Q: The target is a GNAT family N-acetyltransferase from Alteromonadales: MKTISPSVATYNELRKKVGWGNTSPEQAKTALNNSLFHVIAISNEEVIGMARVIGDGAMFFYIQDLVVDPSFQRKGVGGMLMQKIESYLVKSALPGVTIGLLSAKGKENFYQRYGYNVRDGSLLGLGMCKFIE

The starting binder is a nanobody: QVQLVESGGGMVQPGGSLRLSCAASGFIFDDSVTSWVRRAPGKGPEWVSTIIQDIGLISYADSVKGRFTISRDNAKNTLYLQMNSLKPEDTALYYCATYDPDDEDEKDHWGQGTQVTVSS

Where do they meet?

A: The site includes a target helix carrying Met80, Gln83 and Lys84, a loop bearing Arg74 and Lys75, and the stretch from Lys107 to Arg113. Nanobody numbering is sequential. All structures and binding outcomes here are computed, not measured.

Q: In the binder's CDR2, Thr50 touches target Met80 and hydrogen-bonds to Gln83, while Asp54 salt-bridges target Lys75. Is Thr50→Arg with Asp54→Ser favourable?

A: No, it is predicted to be very unfavourable. No reliable pose emerges, so crowding and a lost charge pair are only possible reasons.

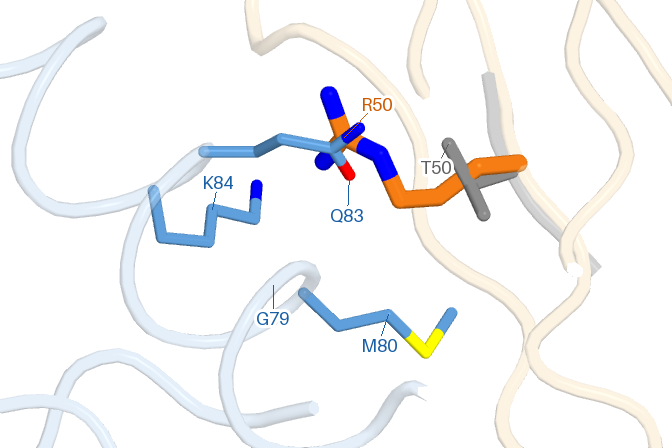
Thr50→Arg is overlaid on the starting pose, with the old side chain gray, the new orange, and target residues including Met80 and Gln83 blue. Here and below, any dashes link polar atoms that lie close in one sampled model; the discussion ignores those that don't recur across predictions.

Q: Binder Ser59 touches target Met1 and Met80; binder Glu106 has no steady partner. Would Ser59→Met with Glu106→Leu hurt the grip?

A: Yes, predicted binding weakens sharply, with no dependable structure to explain why.

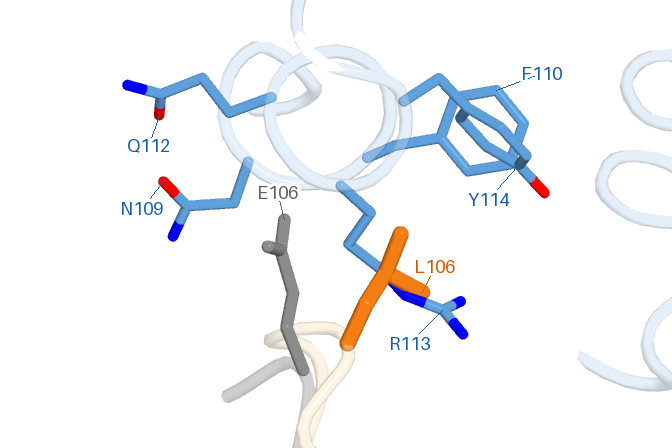
Glu106→Leu is overlaid near target Asn109, Phe110 and Arg113.

Q: Binder Leu57 contacts target Met1, Ala41, Val77 and Met80, and CDR3's Pro101 rests against target Arg74 and Lys75. What should Leu57→Phe with Pro101→Met do?

A: It is expected to diminish binding greatly. The candidate's placement is uncertain, but the larger side chains may not fit.

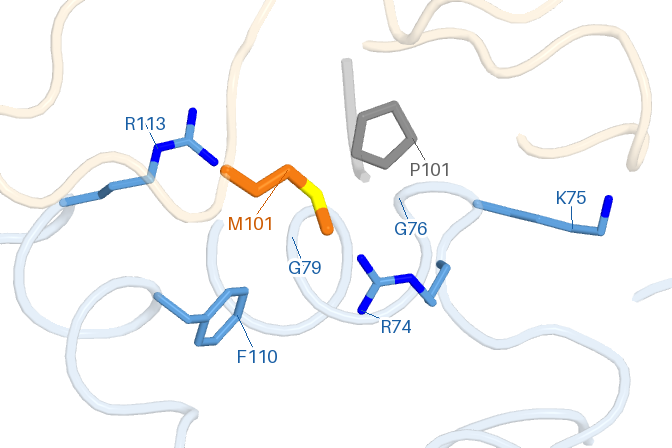
Pro101→Met is overlaid near target Arg74 and Lys75.

Q: Binder Ile52 lies against target Lys75, Gly76, Val77 and Met80. What does Ile52→Gln do alongside Pro101→Tyr, on the same target loop?

A: It weakens predicted binding and leaves the pose unsettled. Glutamine may be a poor match for this largely nonpolar patch.

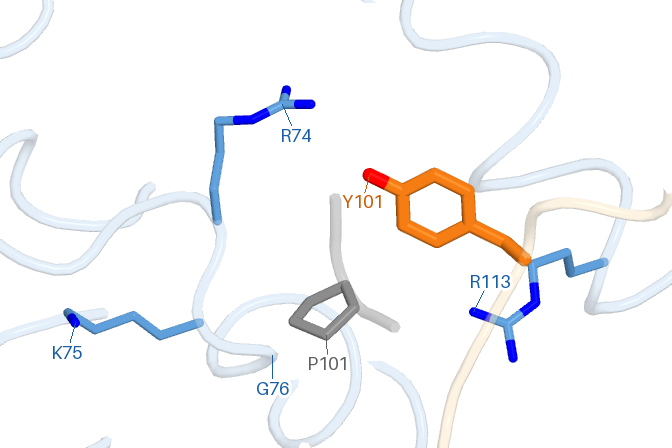
Pro101→Tyr is overlaid near target Arg74, Lys75 and Gly76.

Q: CDR1's Ser32 has no stable contact, and binder Asp54 pairs with target Lys75. Is Ser32→Tyr with Asp54→Glu favourable?

A: Yes, the prediction is favourable, and this candidate becomes the baseline for further mutations. Glu54 keeps the salt bridge and also packs against Lys75, which binder Ile55 stops touching. Tyr32 finds no steady partner, so glutamate's longer reach may be what helps, though it is not tested alone.

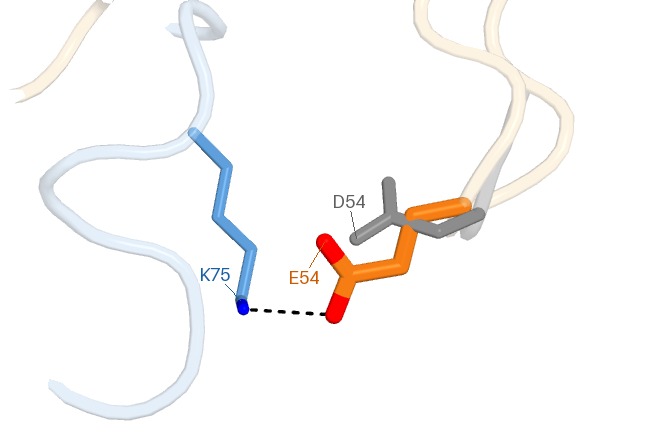
Asp54→Glu is shown beside target Lys75.

Q: Binder Ile55 touches target Phe72 and makes a backbone hydrogen bond to Ser43. Binder Asp102 holds target Arg74 by a salt bridge and a backbone hydrogen bond. Would Ile55→Leu with Asp102→Asn hurt?

A: No, modelled binding improves, and both mutations join the baseline. Leu55 keeps those contacts and adds target Lys75, while Asn102 only grazes Arg74. Binder Tyr99 now meets target Arg113, although binder Ile52 and Leu57 lose some packing. Leucine's different branching may suit the loop better.

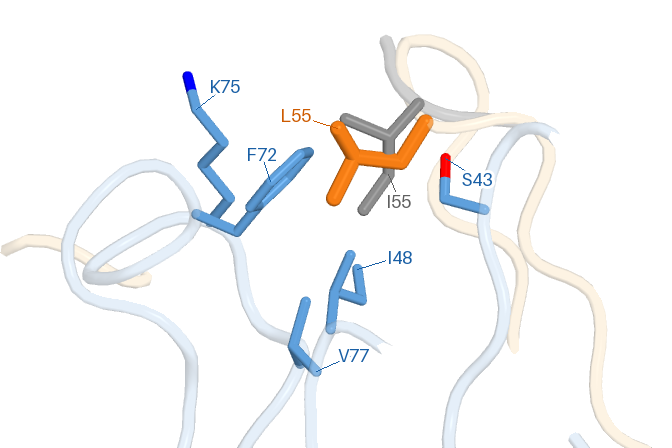
Ile55→Leu is shown with target Ser43, Phe72 and Lys75.

Q: Besides Leu55 on that loop, binder Leu57 now touches target Ser43 and Met80, and binder Glu104 salt-bridges target Lys107. What is expected from Leu55→His, Leu57→Phe and Glu104→Leu?

A: Binding is expected to fall steeply. No trustworthy pose results, but disturbed packing and the missing negative charge could both contribute.

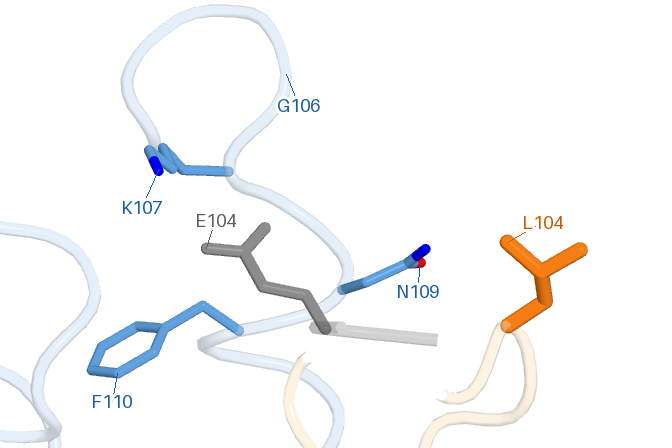
Glu104→Leu is overlaid near target Lys107, Asn109 and Phe110.

Q: Binder Thr50 still meets target Met80 and Gln83, and Asn102 brushes target Arg74. What does Thr50→Arg with Asn102→Asp do?

A: It greatly weakens computed binding. Arg50 touches target Gly79 and Met80 and bonds to the Gly79 backbone, while Asp102 regains its backbone bond to Arg74. However, target Gln83 loses its hydrogen bonds to binder positions 47 and 50, and binder Asp62 loses its bridge to target Lys84. Arginine's bulk plausibly disrupts the fit along the helix.

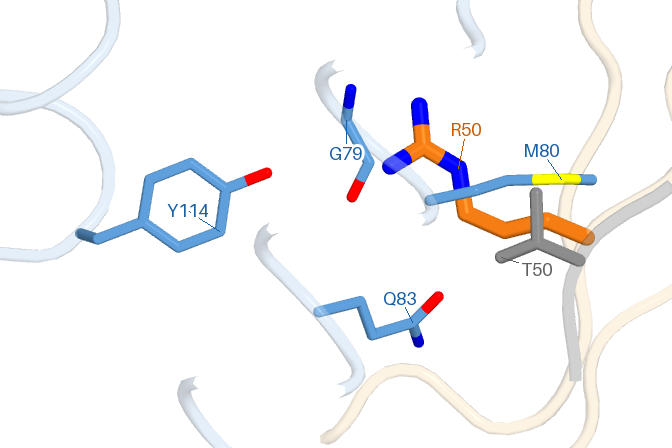
Thr50→Arg is shown with target Gly79, Met80 and Gln83.

Q: With binder Thr50 on that helix and Leu55 against target Phe72 and Lys75, is Thr50→Tyr with Leu55→Ser favourable?

A: No, it is computed to be strongly unfavourable, with no clear binding arrangement. Tyrosine may crowd the helix, while serine offers little nonpolar surface.

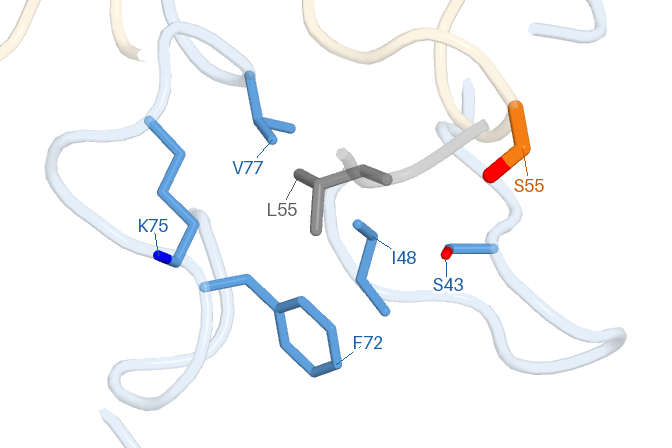
Leu55→Ser is overlaid near target Ser43, Phe72 and Lys75.

Q: Binder Ile52 covers target Gly76, Val77 and Met80, and Pro101 meets target Arg74 and Lys75. Would Ile52→Val with Pro101→Asn loosen the grip?

A: Yes, predicted binding is much weaker. The new contacts are uncertain, but trimming isoleucine may leave a gap, and losing proline may slacken CDR3.

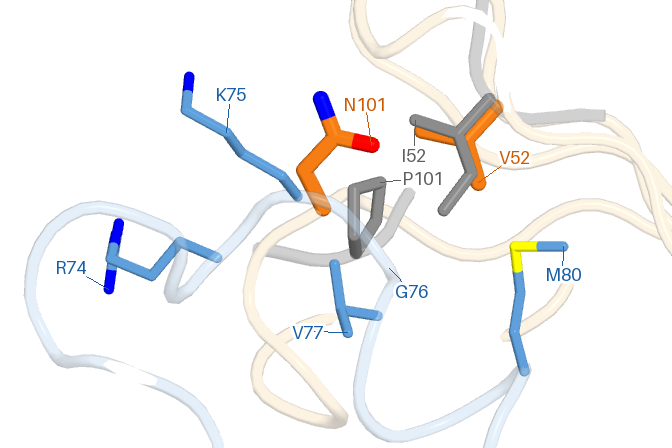
Pro101→Asn and Ile52→Val are shown with target Arg74, Lys75, Val77 and Met80.

Q: Binder Ile52 sits on that same patch, and Ser59 touches target Met1. What should Ile52→Ser with Ser59→Asp do?

A: It is expected to diminish binding sharply. Ser52 bonds to the target's Lys75 backbone, and Asp59 keeps Met1 while adding a salt bridge to target Lys84. Yet position 52's packing disappears, and binder Trp47 and Thr50 lose their bonds to target Gln83. The new polar contacts apparently cannot compensate.

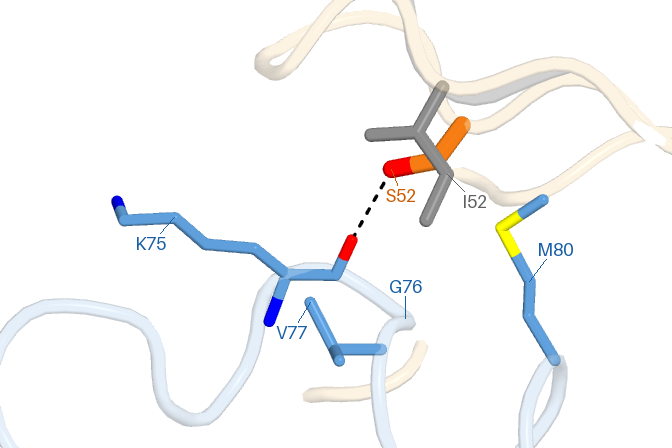
Ile52→Ser is shown with target Lys75, Gly76, Val77 and Met80.

Q: Binder Pro101 leans on target Arg74 and Lys75, and Asp108 salt-bridges target Arg113. What does Pro101→Lys with Asp108→Tyr do?

A: It weakens modelled binding greatly. Lys101 retains only Lys75, and Tyr108 rests against Arg113. Binder Glu106 picks up a bridge to Arg113, but binder Glu104 loses target Lys107. A more positive CDR3 probably suits this basic surface poorly.

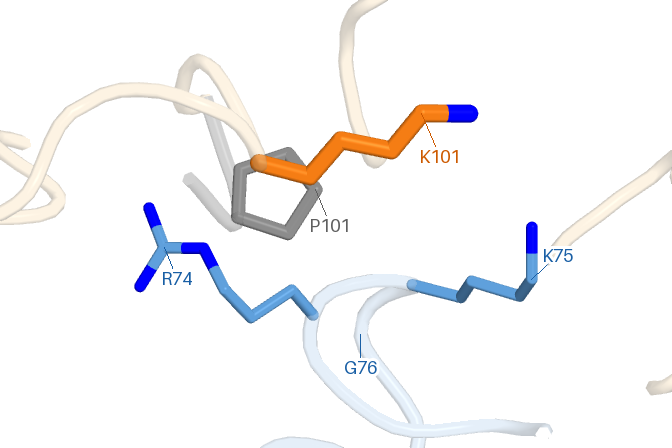
Pro101→Lys is shown with target Arg74, Lys75 and Gly76.

Q: Binder Ile58 skims target Met1 and Met80, Tyr99 touches target Arg113, and Glu104 pairs with target Lys107. Are Ile58→Val, Tyr99→Trp and Glu104→Asp favourable together?

A: Yes, they are predicted to be favourable, and all enter the baseline. Val58 remains peripheral, Trp99 stays against Arg113, and Asp104 keeps the bridge while adding target Asn109 and Phe110. Binder Ser35 gains a hydrogen bond to target Gln83, and Asn102 settles against target Arg74. The shorter acid and broader ring may let CDR3 sit closer.

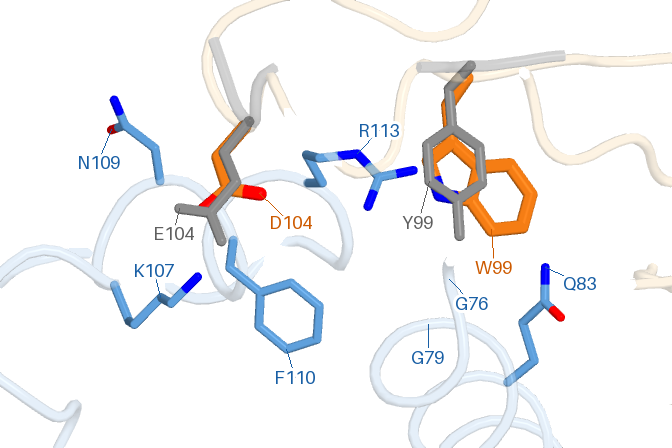
Glu104→Asp and Tyr99→Trp are shown with target Lys107, Asn109, Phe110 and Arg113.

Q: Binder Ile52, Leu55 and Pro101 pack along the target between Phe72 and Met80. Would Ile52→Tyr, Leu55→Lys and Pro101→Val hurt?

A: Yes, computed binding drops steeply, without a credible pose. Tyrosine may be too large, and the lysine may repel target Lys75.

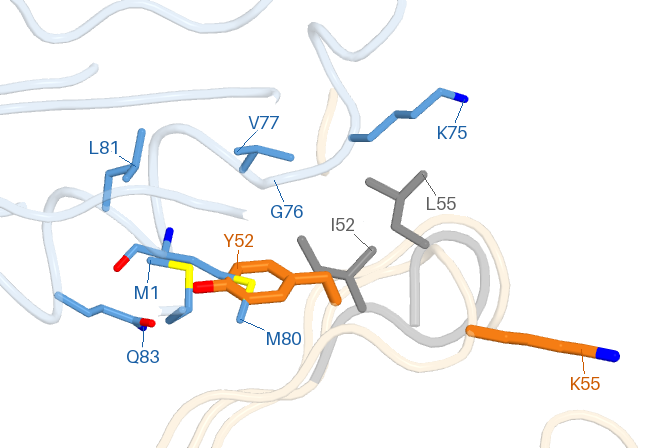
Ile52→Tyr and Leu55→Lys are overlaid near target Lys75, Val77 and Met80.

Q: Binder Asn102 now touches target Arg74 and bonds to its backbone, while Ile52 still covers target Gly76, Val77 and Met80. What is expected from Ile52→Ser with Asn102→Gln?

A: Much weaker binding is expected. The contacts are unresolved, though serine may again sacrifice nonpolar packing.

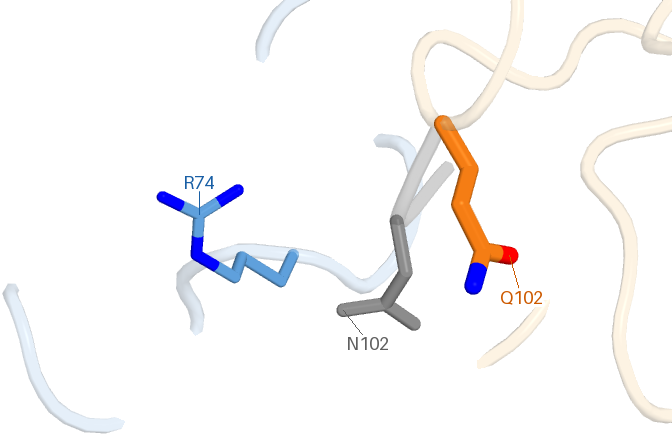
Asn102→Gln is overlaid beside target Arg74.

Q: Which candidate is best overall?

A: The one carrying Ser32→Tyr, Asp54→Glu, Ile55→Leu, Ile58→Val, Tyr99→Trp, Asp102→Asn and Glu104→Asp, which is predicted to bind far better than the start: QVQLVESGGGMVQPGGSLRLSCAASGFIFDDYVTSWVRRAPGKGPEWVSTIIQELGLVSYADSVKGRFTISRDNAKNTLYLQMNSLKPEDTALYYCATWDPNDDDEKDHWGQGTQVTVSS

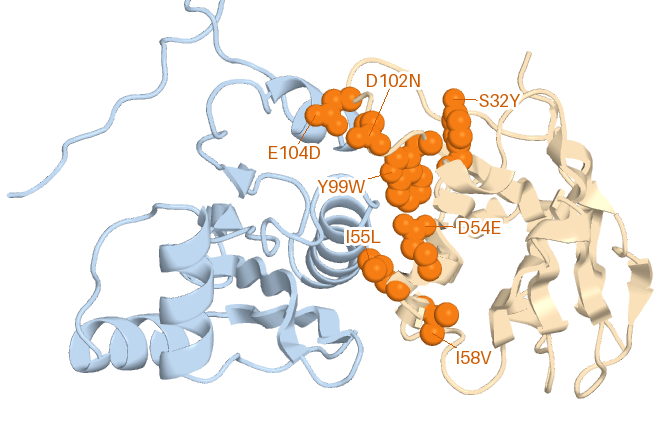
The final complex shows the target pale blue, the binder pale orange and the mutated side chains as orange spheres.

Q: What does this target want from a binder?

A: The predictions favour aliphatic side chains at binder positions 52, 55 and 57, covering target Phe72, Val77 and Met80, with binder Ser35, Trp47 and Thr50 hydrogen-bonding to target Gln83. Around that core, binder acids meet target bases: Glu54 with Lys75, Asp62 with Lys84 and Lys91, Asp104 with Lys107, and Asp108 with Arg113. In CDR3, they favour an aromatic at 99 against target Arg113, and Pro101 on target Arg74, where neutral Asn102 suffices.

Because the mutations come in groups, individual blame is uncertain. Still, the predictions argue against bulk at binder position 50, phenylalanine at 57, polar or positive residues at 55, removing the paired acids, and replacing Ile52 or Pro101.